The target is a bacterial OsmC family peroxiredoxin.

Target sequence: MSHISTVRYTGNLHNDLTHLQSGDTISTDAPTDNNGKGEAFSPTDLLATSLAACALTIMGMKADDLSVGLAGARAEVGKEMAANPRRVAKVTVDFYLNADLDERSRAVLEAAAHTCPVAKSLSADLVQEFVFHYE

Starting binder sequence: SRVERVRARMERAVARFRRSVEQAANFIARLARWYGEKGESIRSYLEDVREILEDLAEDYEWFVRNWERLQRELARAEREEAAQ

This is the structural model for those sequences.
């Protein structure tokens, strides 16, 4: 099995992550409410944000199948933590899509968002809430 | 208790799959209204519905695998509790 990435702890609750195939890097900090500096995504921020990215990617593939444009679509991600144990309880993703999309395209794209691999991989106990806005 | 926690996880797994079914039904209904209003072919509508149902079938398979795992966990937890 080949590895996909490395994670290096650099002290002060900070990590450097490297995607091995591309060389691309990202960083994480613990959040300020958990003794971190909050100068980068926390690991659970990354988990929550990956859901939105995955959903938009699947929607993008479906948009290509529909011959509609989805470039410029964006999402805003909310995360709610629970205790005992500390965990992500809820991820809210607000999608902002072009109002010119017809009702069939809206239904098909929204359905596609729910099918993304990250959505299927998250715990059944984690509540996923997708809200779609057309502007 | 461990038994109670595993049972709660089983209940949430069912609730999650029920939500998948409800979402699929809602999308199918939205598509039915659109295709009806446009006077488009029933074939095109059924092709969209088939994709939604295929996705739901994948969710069902994930649910079944998770359910089987949770049943094994429940059996272990019940044996542990009986031994106390």
């Amino acid at each position: 099995m080949s590895h996909i990435s490395t994670v290096r702890y650099t002290g002060n609750l900070h990590n450097d992550l490297t995607h091995l195939q591309s060389g691309d890097t990202i960083s994480t900090d613990a959040p300020t409410d958990n003794n971190g500096k909050g100068e980068a995504f926390s690991p659970t921020d990354l988990l929550a944000t990956s859901l939105a990215a995955c959903a938009l990617t699947i929607m993008g593939m479906k948009a290509d199948d529909l011959s509609v444009g989805l470039a410029g679509a964006r999402a805003e991600v909310g995360k709610e933590m629970a205790a005992n144990p500390r965990r992500v309880a809820k991820v809210t993703v607000d999608f902002y899509l072009n109002a010119d999309l017809d009702e069939r395209s809206r239904a098909v794209l929204e359905a596609a968002a729910h099918t993304c691999p990250v959505a299927k991989s998250l715990s059944a106990d984690l509540v996923q809430e997708f809200v779609f806005h057309y502007e | 208790s461990r038994v109670e926690r595993v049972r709660a996880r089983m209940e949430r797994a069912v609730a999650r799959f029920r939500r998948s079914v409800e979402q699929a039904a809602n999308f199918i209904a939205r598509l039915a209204r659109w295709y009806g209003e446009k006077g488009e072919s029933i074939r095109s509508y059924l092709e969209d519905v088939r994709e939604i149902l295929e996705d739901l079938a994948e969710d069902y398979e994930w649910f079944v695998r998770n359910w089987e795992r949770l049943q094994r966990e429940l059996a272990r937890a019940e044996r542990e509790e009986a031994a106390q």

All structures and outcomes described here are computed predictions, and none has been tested by experiment.

## Step 1: positions 27, 35 and 48

Changing the binder's phenylalanine 27 to histidine, tyrosine 35 to alanine and aspartate 48 to leucine is predicted to impair binding. In the starting design, Phe27 on helix 1 covers the target's Ala107, Glu110, Ala111 and His114. Target Arg104 is held by packing and a hydrogen bond from Tyr35 and by a salt bridge from Asp48 on helix 2. Alanine and leucine cannot supply those polar bonds, a plausible cost, but the variant cannot be placed reliably on the target. The starting design is kept.

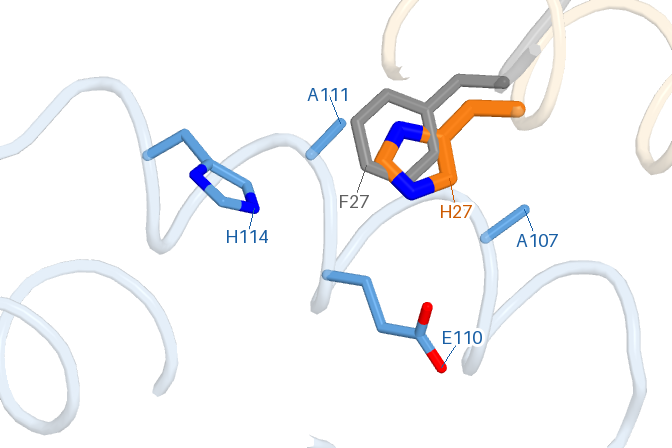
Phenylalanine 27 (gray) to histidine (orange), with target Ala107, Glu110, Ala111 and His114 in blue. Only one of the repeated predictions is pictured each time, with dashes for its possible hydrogen bonds; the discussion ignores those that don't recur across predictions.

## Step 2: positions 43, 55 and 62

If arginine 43 is changed to glutamate, aspartate 55 to asparagine and tryptophan 62 to methionine, predicted binding improves. All lie on binder helix 2. Asn55 still rests against target Thr115 and adds a hydrogen bond to target Lys120. The flexible Met62 settles against that lysine, which tryptophan only grazes, while position 43 has no lasting contact either way. A better fit around Lys120 is the likely benefit, though no substitution is isolated. All three are carried forward.

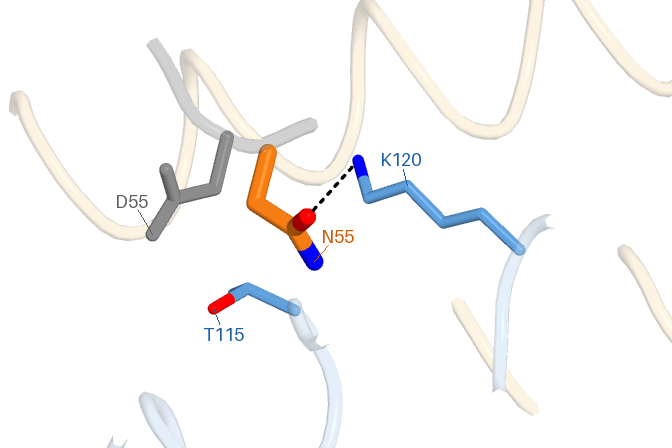
Aspartate 55 to asparagine, with target Thr115 and Lys120.

## Step 3: positions 23 and 66

Following the substitutions glutamine 23 to isoleucine and asparagine 66 to aspartate, the modelled complex is far less stable. Binder Gln23 lies against target His114 and hydrogen-bonds to it, while binder Asn66 only brushes target Ala124. Isoleucine cannot keep that bond, but without a dependable model of the bound variant the cause remains open. The pair is set aside.

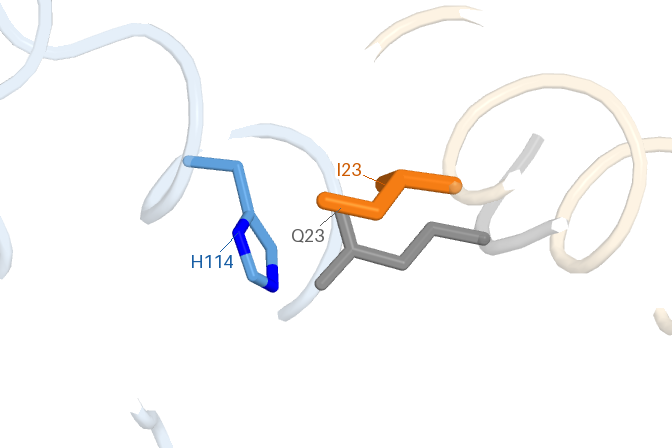
Glutamine 23 to isoleucine, with target His114.

## Step 4: positions 16, 48 and 58

The binder with arginine 16 changed to aspartate, aspartate 48 to asparagine and glutamate 58 to glutamine is predicted to bind far more weakly than the best design so far. Binder Arg16 hydrogen-bonds to the target's loop backbone at Ser123 and Ala124, while Asp48 and Glu58 form salt bridges with target Arg104 and Lys120, respectively. Reversing or removing these charges probably undoes widely spaced anchors at once. No clear binding mode emerges, and the variant is dropped.

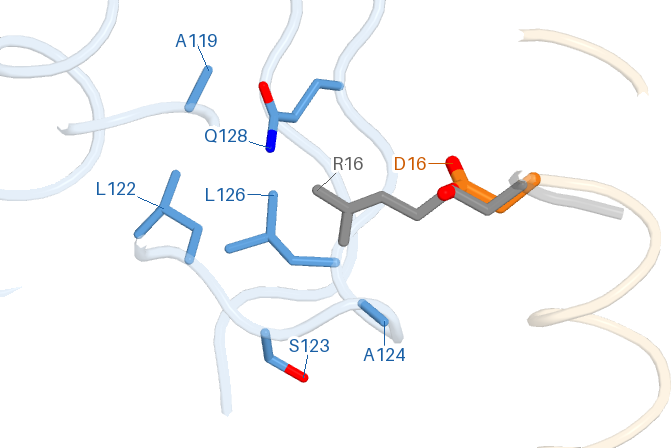
Arginine 16 to aspartate, with target residues including Ala119, Leu122, Ser123 and Ala124.

## Step 5: positions 7 and 27

For arginine 7 to glutamate with phenylalanine 27 to leucine, the computed change in binding is a decrease. Binder position 7 has no steady partner in either form. The smaller Leu27 keeps target Ala107 and Ala111 but no longer reaches Glu110 or His114, and binder Arg16 loses its packing against target Ala124. The reduced coverage may be costly in this setting. Neither substitution is kept.

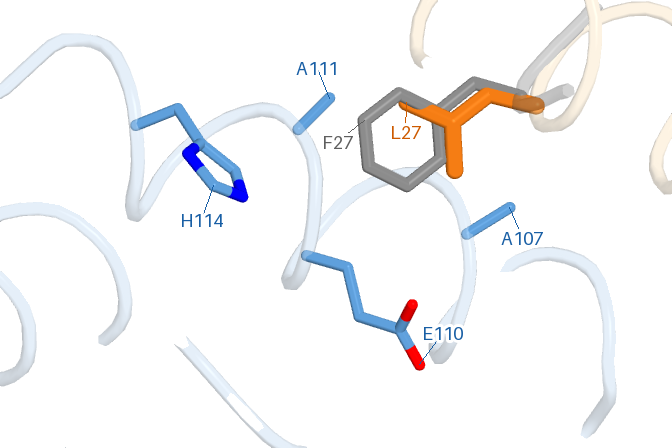
Phenylalanine 27 to leucine, with target Ala107, Glu110, Ala111 and His114.

## Step 6: positions 27 and 66

Given phenylalanine 27 to leucine and asparagine 66 to aspartate, the variant is expected to fall short of the best design so far. Leu27 again gives up target Glu110 and His114, and position 66 stays at the fringe of target Ala124. Binder Arg12 gains packing against target Asp125, and binder Arg16 shifts a backbone hydrogen bond from target Ala124 to Leu122. These adjustments apparently do not compensate, and the pair is discarded.

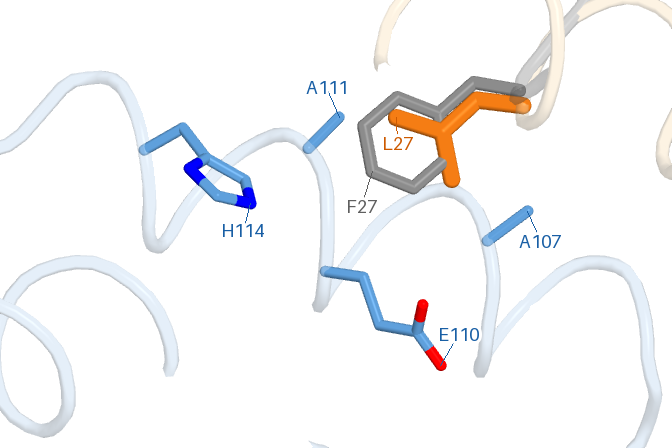
Phenylalanine 27 to leucine, beside target Ala107, Glu110, Ala111 and His114.

## Step 7: positions 12, 16 and 55

Changing arginine 12 to serine, arginine 16 to glutamine and asparagine 55 to methionine brings a predicted impairment. Ser12 loses the salt bridge to target Asp125, and Gln16 only skims the loop whose backbone arginine grips. Met55 touches target Ala111 as well as Thr115 but forfeits the hydrogen bond to Lys120, and binder Phe27 slips off target His114. The added nonpolar contact seems a poor exchange for these losses. The step 2 design stands.

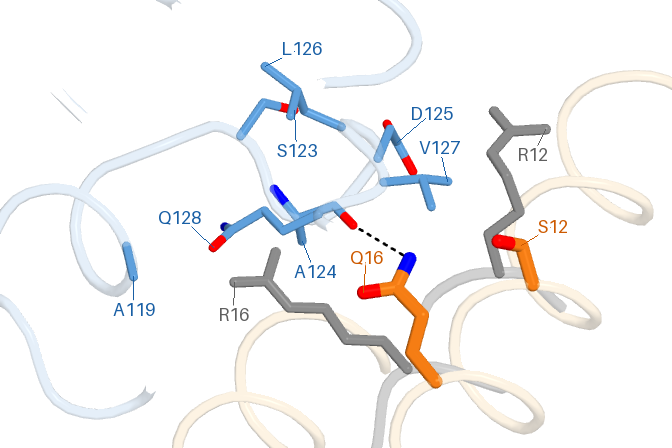
Arginine 16 to glutamine and arginine 12 to serine, with target residues including Ser123, Ala124 and Asp125.

## Step 8: positions 27 and 48

If phenylalanine 27 is changed to leucine and aspartate 48 to valine, predicted binding is severely compromised. Valine cannot replace the salt bridge to target Arg104, and its branched side chain is poorly suited to a helix. The loss exceeds those of the earlier Leu27 variants, which suggests that binder Asp48 matters, although the new contacts are too uncertain to read. The variant is not retained.

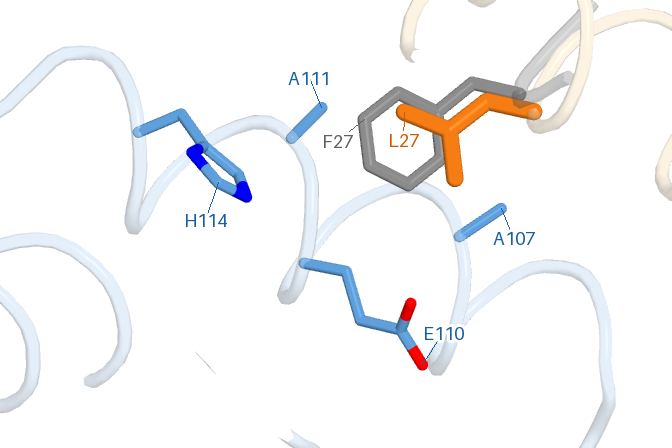
Phenylalanine 27 to leucine, shown with target Ala107, Glu110, Ala111 and His114.

## Step 9: positions 26 and 66

Following asparagine 26 to aspartate and asparagine 66 to aspartate, the complex is predicted to be more stable. Direct contacts do not explain this: binder position 26 has no steady partner, and position 66 still only grazes target Ala124. As in step 6, binder Arg12 gains packing against target Asp125, and Arg16 moves a hydrogen bond from the backbone of target Ala124 to that of Leu122. The benefit may be indirect. Both substitutions are carried forward.

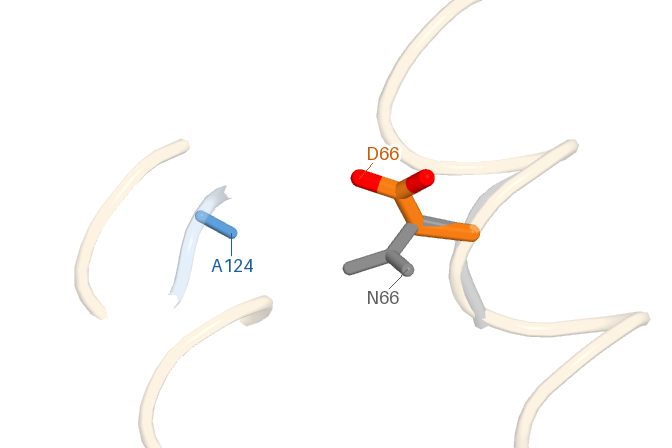
Asparagine 66 to aspartate, with target Ala124.

## Step 10: positions 23 and 27

The binder with glutamine 23 changed to isoleucine and phenylalanine 27 to leucine is predicted to outbind the best design so far. By now Gln23 makes only glancing contact with target His114, whereas Ile23 packs against it. Leu27 covers target Ala107 and Ala111, and binder Arg30 loses contact with Ala107.

Both substitutions appear earlier in unfavorable variants. Together they may divide the surface between them, isoleucine taking over the histidine that leucine cannot reach, though the aspartates of step 9 may also matter. Both are kept.

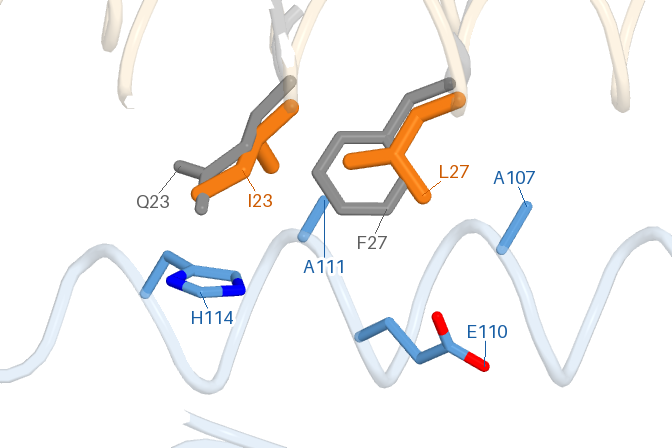
Phenylalanine 27 to leucine and glutamine 23 to isoleucine, with target Ala107, Glu110, Ala111 and His114.

## Step 11: positions 9 and 16

For arginine 9 to lysine with arginine 16 to lysine, the prediction is a large decrease in binding. Lys9 loses arginine's packing and salt bridge with target Asp125. Lys16 still lies against target Ala124 but lacks the hydrogen bonds to the backbone of Ala119, Leu122 and Ser123. Since charge is conserved, this region probably recognizes arginine's reach and its flat array of hydrogen bond donors. Both arginines stay.

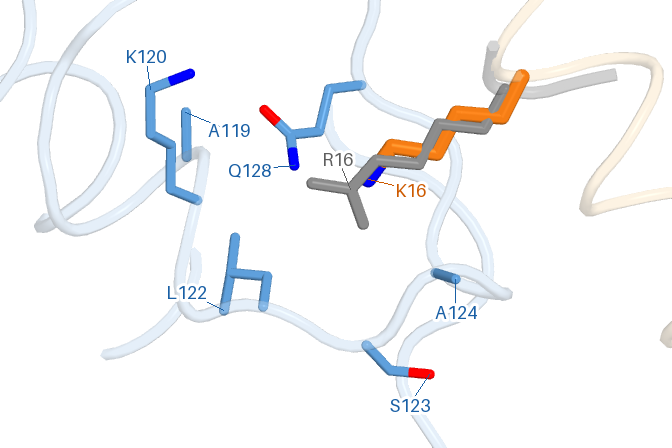
Arginine 16 to lysine, with target residues including Ala119, Leu122, Ser123 and Ala124.

## Step 12: positions 48 and 55

Given aspartate 48 to glutamate and asparagine 55 to tryptophan, the variant is expected to fall far short of the best design so far. Glu48 keeps the salt bridge to target Arg104 and reaches Val108. Trp55 lies against target His114 and Thr115 and bonds to the His114 backbone, while binder Arg30 regains target Ala107.

However, position 55 loses its bond to target Lys120, binder Arg12 its packing against target Asp125, and binder Arg16 its bonds to target Leu122 and Ser123. Added bulk may ease the binder away from the loop. Neither substitution is adopted.

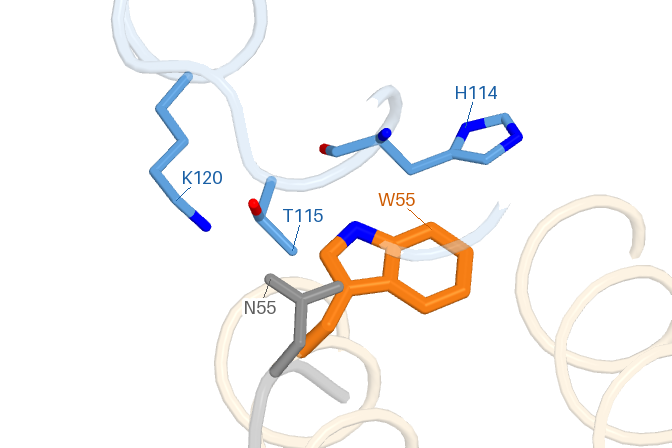
Asparagine 55 to tryptophan, with target His114, Thr115 and Lys120.

## Step 13: positions 27, 30 and 31

Changing leucine 27 to methionine, arginine 30 to tyrosine and leucine 31 to glutamate is predicted to impair binding greatly. Tyrosine cannot reproduce the salt bridge from Arg30 to target Glu110, and glutamate puts a charge where Leu31 nestles against target Arg104 and Ala107. Either could be costly, as could disturbing Leu27, but there is no trustworthy bound structure to help distinguish them. All three are dropped.

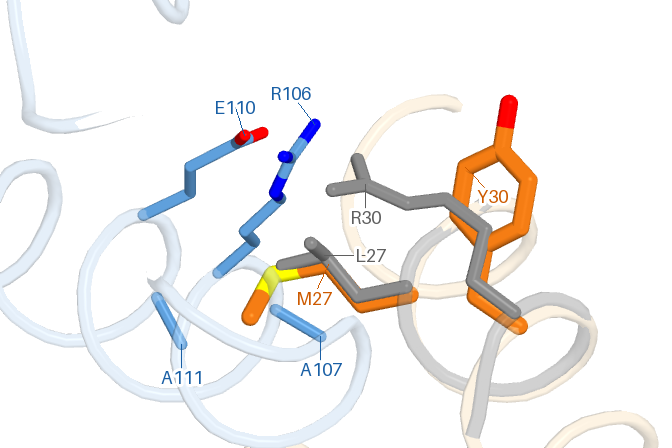
Arginine 30 to tyrosine and leucine 27 to methionine, overlaid on the earlier design's pose, with target Arg106, Ala107, Glu110 and Ala111.

## Step 14: positions 19, 27 and 55

If arginine 19 is changed to serine, leucine 27 to phenylalanine and asparagine 55 to proline, modelled binding is much weaker. Binder Arg19 hardly meets target Val127, and Phe27 is accommodated in earlier designs, so suspicion falls on proline. It tends to break helices and cannot offer asparagine's side-chain bond to target Lys120. The variant's placement is too uncertain to confirm this, and it is discarded.

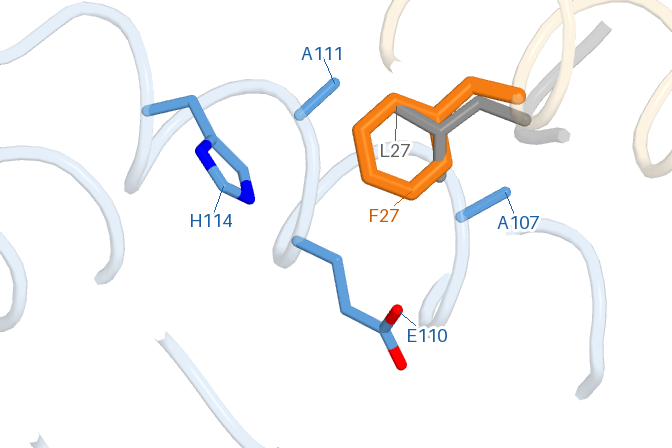
Leucine 27 to phenylalanine, with target Ala107, Glu110, Ala111 and His114.

## Step 15: positions 7 and 66

Following arginine 7 to glutamate and aspartate 66 to arginine, the computed complex is far less stable. Arg66 gains packing and a backbone hydrogen bond at target Ala124, plus a salt bridge with target Asp125, while position 7 remains without a partner. Binder Asn55 loses its hydrogen bond to target Lys120. That may contribute, but the contacts do not explain so large a decline. The best design so far is unchanged.

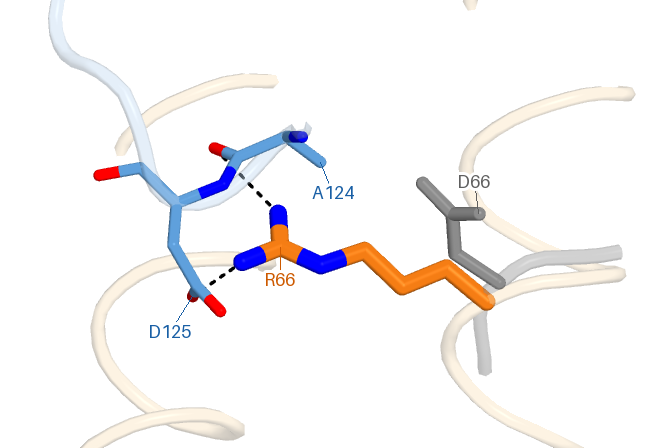
Aspartate 66 to arginine, with target Ala124 and Asp125.

## Step 16: positions 55 and 58

The binder with asparagine 55 changed to tryptophan and glutamate 58 to aspartate is predicted to underperform the best design so far by a wide margin. Asp58 preserves the salt bridge to target Lys120, while Trp55 again trades that lysine for target His114. Binder Arg12 loses packing against target Asp125, and Arg16 its bonds to target Ala119 and Leu122. The resemblance to step 12 suggests that tryptophan here loosens the hold on the loop. The pair is set aside.

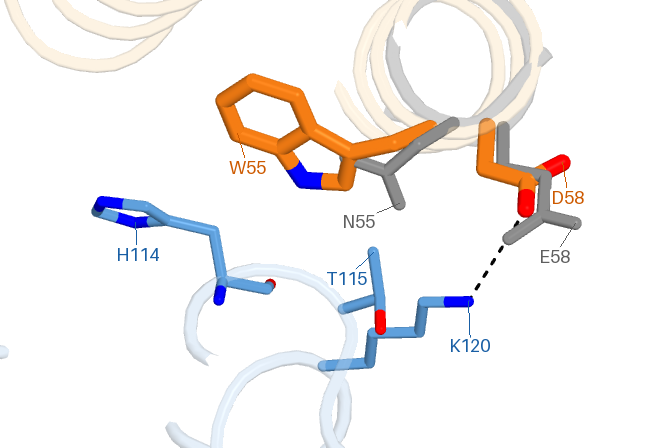
Asparagine 55 to tryptophan and glutamate 58 to aspartate, with target His114, Thr115 and Lys120.

## Step 17: positions 31 and 58

For leucine 31 to phenylalanine with glutamate 58 to isoleucine, computed binding decreases sharply. An aromatic ring may crowd the spot where Leu31 meets target Arg104 and Ala107, and isoleucine cannot form a salt bridge with target Lys120. Both explanations are tentative, since the variant has no well-defined bound arrangement. Neither substitution is kept.

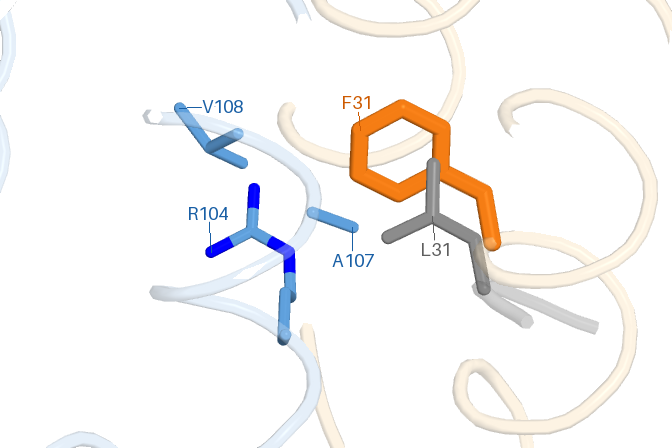
Leucine 31 to phenylalanine, with target Arg104, Ala107 and Val108.

## Step 18: positions 13 and 19

Given alanine 13 to glycine and arginine 19 to lysine, the variant is expected to bind less well than the best design so far. Position 13 only brushes target Ala124 in either form, and Lys19 replaces a faint contact with target Val127 by a hydrogen bond to the backbone of Gln128. The contacts reveal no clear cost, though glycine may destabilize binder helix 1. The variant is dropped.

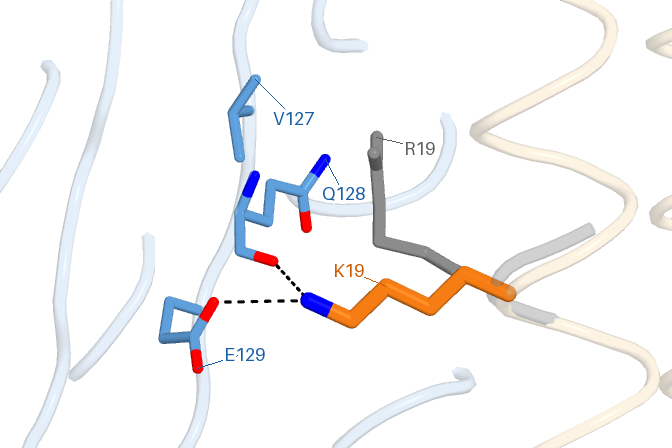
Arginine 19 to lysine, with target Val127, Gln128 and Glu129.

## What the target asks of a binder

The best design overall is that of step 10, predicted to bind far better than the start. It carries Ile23, Asp26, Leu27, Glu43, Asn55, Met62 and Asp66.

Final binder sequence: SRVERVRARMERAVARFRRSVEIAADLIARLARWYGEKGESIESYLEDVREILENLAEDYEMFVRDWERLQRELARAEREEAAQ

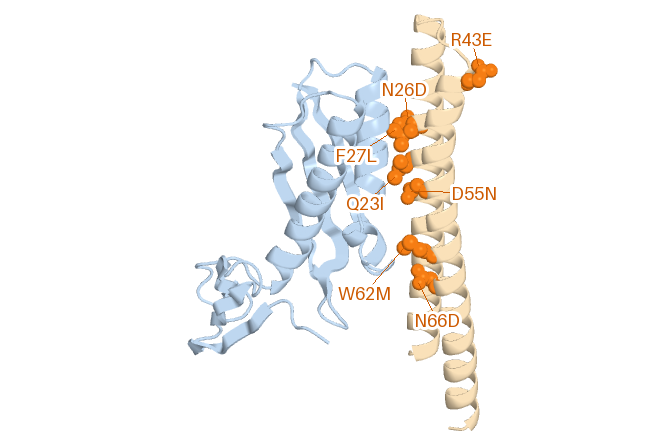
The final complex, with the target in pale blue, the binder in pale orange and side chains that differ from the start as orange spheres.

The predictions favor arginines on binder helix 1 facing the target's loop: Arg9 and Arg12 to pair with target Asp125, and Arg16 to bond to the target backbone at Ala119, Leu122 and Ser123. Further along, they favor the aliphatic Ile23, Leu27 and Leu31 over target His114, Ala111 and Ala107, with positions 23 and 27 best chosen together.

Around this patch, the target's charged residues find complementary partners. Target Arg104 takes binder Trp34, Tyr35 and Asp48, target Glu110 takes Arg30, and target Lys62 takes Glu51. Target Lys120 is met by the binder's compact, polar Asn55, acidic Glu58 and Asp59, and flexible Met62.

Because every step combines substitutions, individual preferences remain inferences. The predictions disfavor variants that replace the loop-binding arginines, even with lysine, remove the acids at 48 or 58, put charge or an aromatic ring at 31, place tryptophan at 55, or introduce proline or glycine into the helices. New contacts are best avoided when they come at the expense of the hold on the target's loop or on its Lys120.